Biochemist: The target is a DUF11 domain-containing protein from Bacillus, and the site is a patch of strands and neighbouring loops. The binder is a helical minibinder of 82 residues.

Target: MVKYWGELENRDKFSLCIQPSLWSGGNDKDLAYKQYTPQIEVTLTVCNMKQQSSFSDTIYYELQDIIAIQIEVDNKGKEAVSRICVSHMIRDQLSYIPNTLTSNSGENEFLFQLVRWRIDNLSPKEKACLVLQVKAERNNISPSLPLRATYTFQHNQQVYGPLQTKQALLIKR

Starting binder: MEKSPEELKEEFIKEMKKFWKKKMREIKKLRKKLKKSKSKKEKEKYEELIRENYREMSEAYDEQPLFFDEALDEIIDFLRKQ

Predicted starting complex, target first:
Amino acid sequence: MVKYWGELENRDKFSLCIQPSLWSGGNDKDLAYKQYTPQIEVTLTVCNMKQQSSFSDTIYYELQDIIAIQIEVDNKGKEAVSRICVSHMIRDQLSYIPNTLTSNSGENEFLFQLVRWRIDNLSPKEKACLVLQVKAERNNISPSLPLRATYTFQHNQQVYGPLQTKQALLIKR
Amino acid sequence: MEKSPEELKEEFIKEMKKFWKKKMREIKKLRKKLKKSKSKKEKEKYEELIRENYREMSEAYDEQPLFFDEALDEIIDFLRKQ
Repeated sequence: MVKYWGELENRDKFSLCIQPSLWSGGNDKDLAYKQYTPQIEVTLTVCNMKQQSSFSDTIYYELQDIIAIQIEVDNKGKEAVSRICVSHMIRDQLSYIPNTLTSNSGENEFLFQLVRWRIDNLSPKEKACLVLQVKAERNNISPSLPLRATYTFQHNQQVYGPLQTKQALLIKR
Repeated sequence: MEKSPEELKEEFIKEMKKFWKKKMREIKKLRKKLKKSKSKKEKEKYEELIRENYREMSEAYDEQPLFFDEALDEIIDFLRKQ
């Protein structure tokens, strides 16, 4: 079985050298001219279906509970962004419930515990939403089980990311 | 001999692709065995083996999430060709 990265001790060097550029190379020669930076929020939240609560960053669960996972992309800026790609790896303690993956825009897919979501264009002040359901089948070693998504997007042909959402927590009772 | 940051990135992506391709092939093989299995005990055995592979993939994803997506595009393309 392949071991996880015998190069872990080199991780800090690897991280320092792989930084995506967030800025185009143009010089701002006029101090009155403002440079625009995209304002994209991507969040992952969770809901325990038996509790009929809103989606939140933290929920409690028991084995066999059905948990909804929601990912939202919110363009809070004044200009469109494009080529948004969101990825979420479903933890092995959870199993995807077939036919529950839906989104209100873009294209979504599920393969081998991986959720991918692609949005070609998101206009200013627009939101996009994706939801899926999973079943809690096994306990985590730790009482908390964190969930995250990773995302990239483009603005004026400049690539941003990969970035991560704030983690959501599933806490075993 | 110390490797450059670009060499370390290339090696990481290469090893991640190799790891995930191997896992995906193993899971496909196990799914075939699961489909052919006749007893509840055999089905549970293969389901557990599949879950073990998913656990290892999830742990690898959690260790390096920021650089993982580049490798995943190629892995997903590989899986779609099957």

Structural biologist: Every structure and outcome here is a model's prediction, plausible but unverified by measurement.

Biochemist: Does the substitution E15I, in the binder's first helix, favour or disfavour binding?

Structural biologist: It is predicted to do neither. E15 only grazes target W5, and isoleucine finds no lasting partner. The pose shifts and binder Y61 gains a hydrogen bond to target S87, but the starting design remains the incumbent, our best so far.

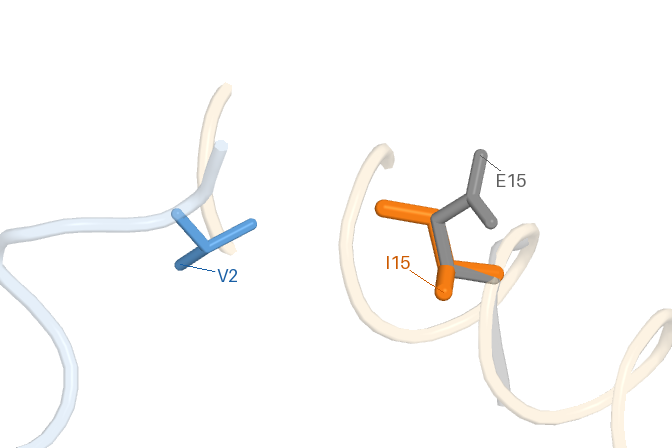
E15I near target V2, with the old binder overlaid on the new pose, the old side chain gray, the new one orange and target residues blue. Here and below, any dashes link polar atoms that lie close in one sampled model; the text goes by what most predictions agree on, which may be fewer bonds.

Biochemist: How does Y61I, in helix 2, stack up against the incumbent?

Structural biologist: Behind it, in the predictions. Tyrosine rests against target M89 and hydrogen-bonds to target T150. The candidate has no reliable pose, perhaps because isoleucine offers neither a ring nor a polar group.

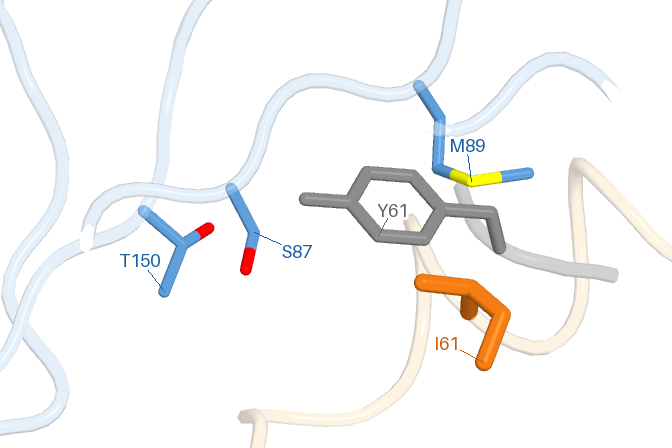
Y61I with target S87, M89 and T150.

Biochemist: Does binding rise after I76M, in helix 3?

Structural biologist: Yes, predicted binding rises. Isoleucine meets only target R116, whereas methionine also reaches E109, L111 and L114, probably thanks to its longer, flexible chain. The pose shifts, bringing binder W20 and M57 against target F112. This becomes the incumbent.

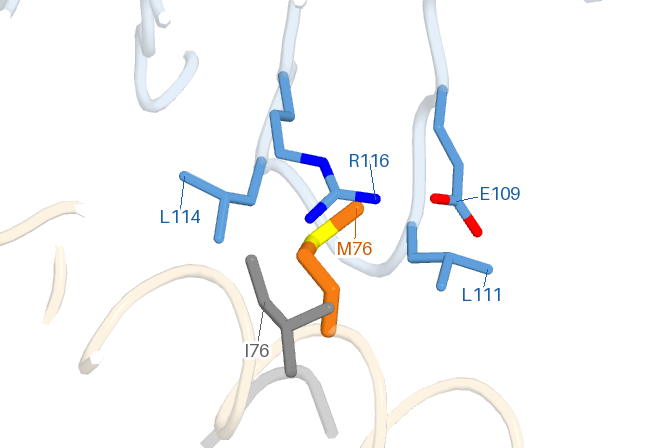
I76M with target E109, L111, L114 and R116.

Biochemist: Does S58M, in helix 2, make the binder stick better?

Structural biologist: No, it is expected to bind worse. Serine lightly brushes target M89, I90, R91 and D92, and with methionine the binder cannot be placed confidently. I suspect there is too little room for a long side chain.

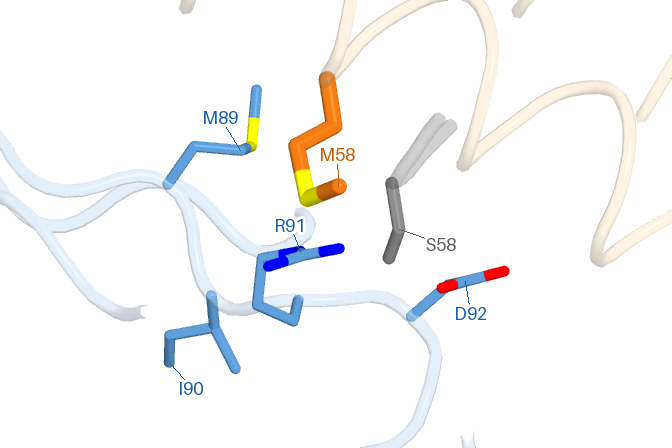
S58M with target M89, I90, R91 and D92.

Biochemist: Next door, does M57F gain or lose affinity?

Structural biologist: It loses predicted affinity. Binder M57 lies against target M89 and F112, while the candidate's placement is uncertain. A rigid ring may not fit where methionine can bend.

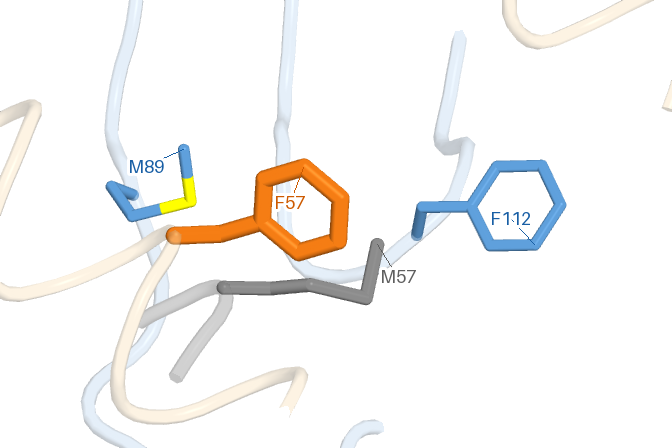
M57F with target M89 and F112.

Biochemist: Would W20F, in helix 1, be a gain or a loss?

Structural biologist: A computed loss. Tryptophan spans target M89, F112 and L114, and no dependable pose emerges with phenylalanine. The smaller ring may be unable to cover that hydrophobic patch.

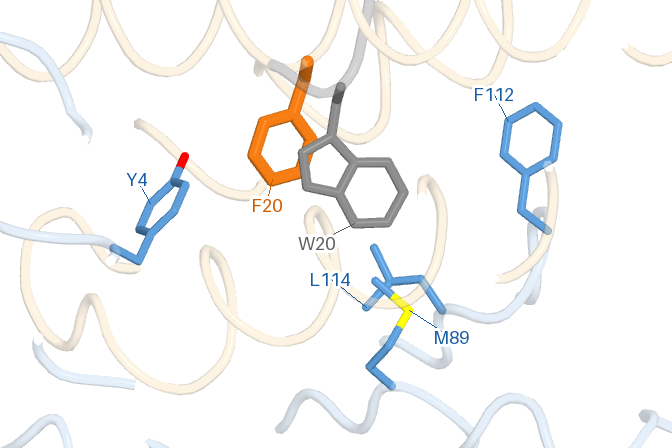
W20F with target Y4, M89, F112 and L114.

Biochemist: Further along that helix, does I27F favour binding?

Structural biologist: It disfavours binding, as modelled. Isoleucine leans on target F112. Phenylalanine might crowd that loop, but without a trustworthy pose for the candidate, this is only an inference.

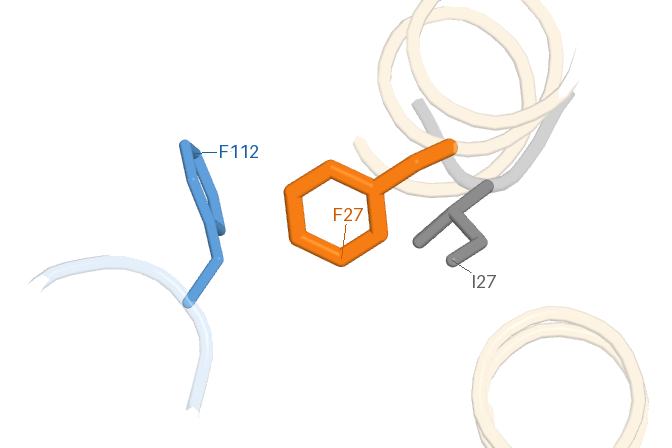
I27F with target F112.

Biochemist: How does M16I, also in helix 1, compare with the incumbent?

Structural biologist: Roughly level in predicted binding. Both side chains sit against target W5, which seems to accept either hydrophobic shape. The incumbent keeps M16.

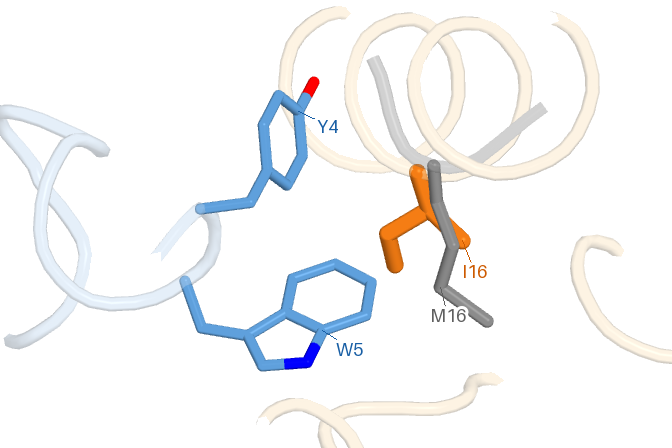
M16I with target Y4 and W5.

Biochemist: Does binding rise with D69M, in helix 3?

Structural biologist: Yes, it is predicted to rise. Aspartate forms salt bridges with target R83 and R118 and touches C85. Methionine gives up the bridges, keeps C85 and adds target T150, Y151 and P162. Burying that surface apparently outweighs the charge pairs, though the pose also shifts: binder E48 pairs with target R138, and binder F68 meets target L114, while binder F19 and W20 leave target W5 and F112, respectively. D69M joins I76M in the incumbent.

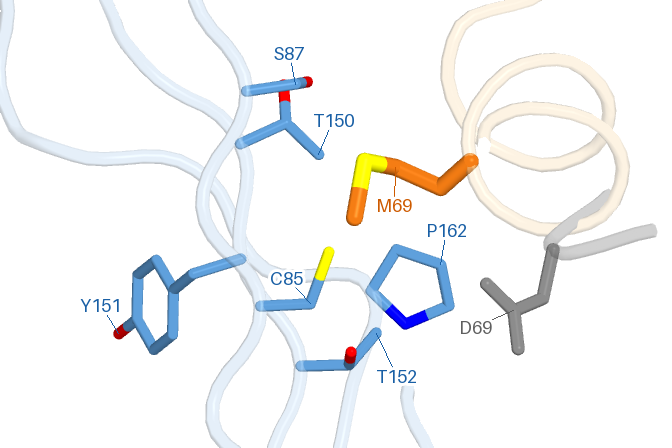
D69M with target C85, S87, T150, Y151, T152 and P162, the old binder overlaid on the new pose.

Biochemist: Does Y61F make the binder hold on better?

Structural biologist: No, modelled binding worsens. In this incumbent, Y61 hydrogen-bonds to target S87 and contacts M89 and L114. Phenylalanine retains only M89, in a shifted pose. Since it lacks just the hydroxyl, the hydrogen bond probably matters.

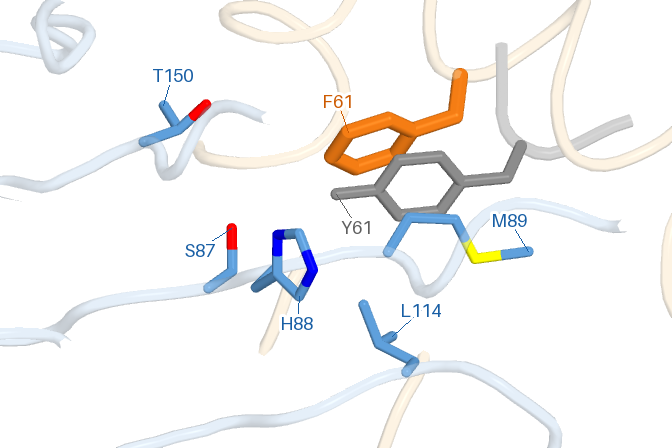
Y61F with target S87, H88, M89, L114 and T150.

Biochemist: Does pairing R51M in helix 2 with D73S in helix 3 gain or lose affinity?

Structural biologist: The candidate loses computed affinity. R51M removes a positive charge beside target R138, keeps that contact and adds target D92. However, D73S trades salt bridges with target R116 and R118 for a glancing touch on R116. The lost bridges are the likelier cause, but the pose moves and neither substitution appears alone.

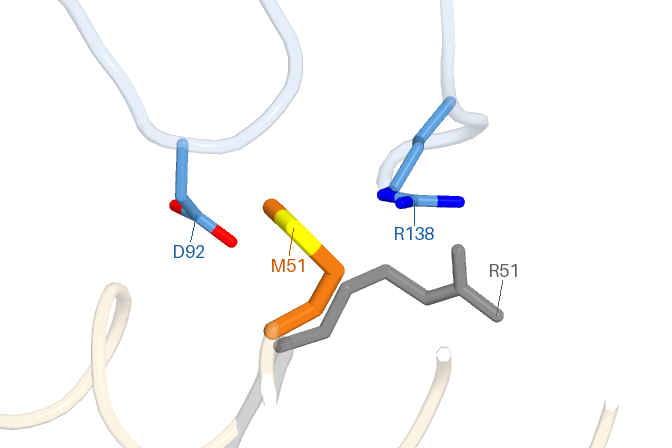
R51M with target D92 and R138, the old binder overlaid on the new pose.

Biochemist: Would Y61H be a gain or a loss?

Structural biologist: A large predicted gain. Histidine keeps the hydrogen bond to target S87 and the contact with M89, leaves L114, and nestles against S87 and H88. As the pose shifts, binder D62 gains a backbone hydrogen bond to target Q164, and binder P65 meets target P162. Given the isoleucine and phenylalanine results, I infer that this strand suits a compact ring that can hydrogen-bond. Y61H is carried forward.

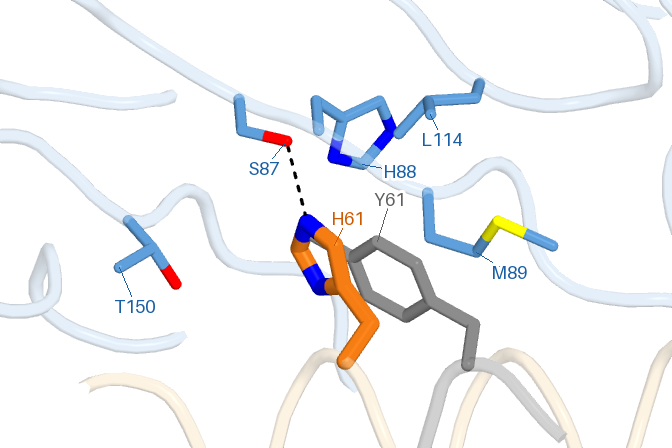
Y61H with target S87, H88, M89, L114 and T150.

Biochemist: Does binding go up after M69T?

Structural biologist: No, predicted binding falls steeply. Methionine now covers target C85, S87, T150, Y151 and T152, while threonine, in an altered pose, reaches just T152 and P162. Like aspartate, it seems too short and polar to fill the space.

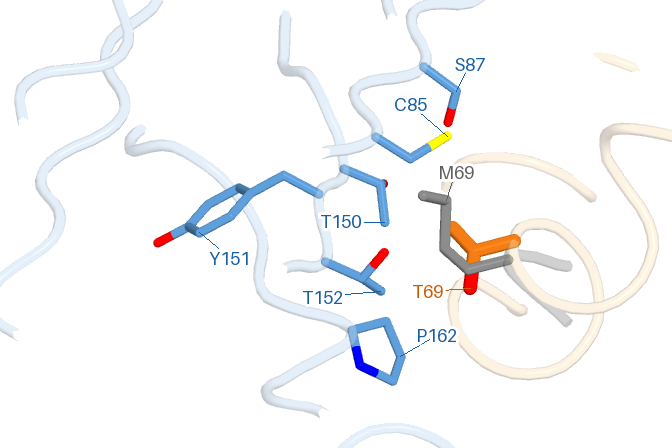
M69T with target C85, S87, T150, Y151, T152 and P162.

Biochemist: Do M24V in helix 1 and L79M in helix 3 together favour or disfavour binding?

Structural biologist: They favour it, by prediction. Valine preserves position 24's contact with target F112, while M79 keeps leucine's contacts with target L111 and F112 and adds L114. Binder I27 also settles against F112, although binder W20 leaves L114. The fit around this patch may be better, but neither substitution can take the credit alone. Both enter the incumbent.

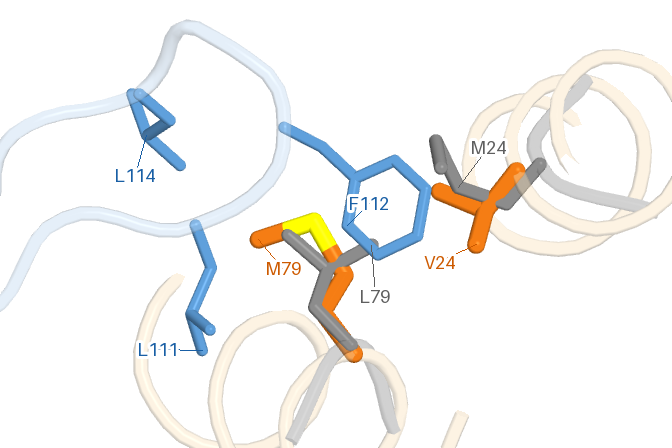
L79M and M24V with target L111, F112 and L114.

Biochemist: How does R51G in helix 2, with I75L in helix 3, stack up?

Structural biologist: About even, as computed. Glycine removes the like charge near target R138, but also most of the packing against R138 and D92, so the effects may cancel. Binder I75 hardly reaches target L114, and leucine makes no persistent contact. The pose shifts, taking binder M79 off L114. The incumbent stands.

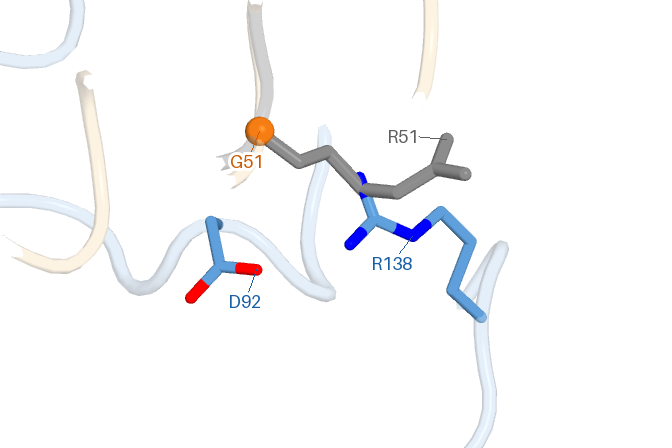
R51G with target D92 and R138, the old binder overlaid on the new pose.

Biochemist: Which design is best overall?

Structural biologist: The one carrying M24V, Y61H, D69M, I76M and L79M. It is predicted to bind far better than the start, with a confidently modelled interface.

Its sequence: MEKSPEELKEEFIKEMKKFWKKKVREIKKLRKKLKKSKSKKEKEKYEELIRENYREMSEAHDEQPLFFMEALDEIMDFMRKQ

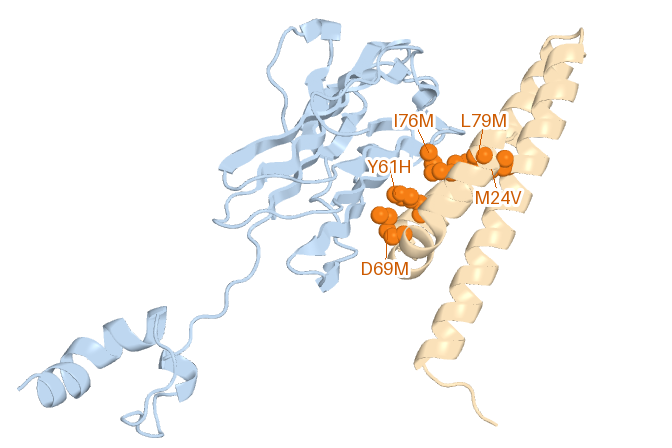
The whole final complex, with the target pale blue, the binder pale orange and side chains that differ from the start as orange spheres.

Biochemist: So what does this target want from a binder?

Structural biologist: The predictions favour hydrophobic cover over target M89, L111, F112 and L114, supplied by binder W20, V24, I27, Y54, M57, M76 and M79. They prefer long, flexible methionine at binder positions 69 and 76, where it spreads across the target's strands, and a small hydrogen-bonding ring at 61, facing target S87. An acid at binder position 73, opposite target R116 and R118, is probably worth keeping.

On the binder, they disfavour phenylalanine at 20, 27 or 57, a long side chain at 58, purely hydrophobic residues at 61 and short polar ones at 69.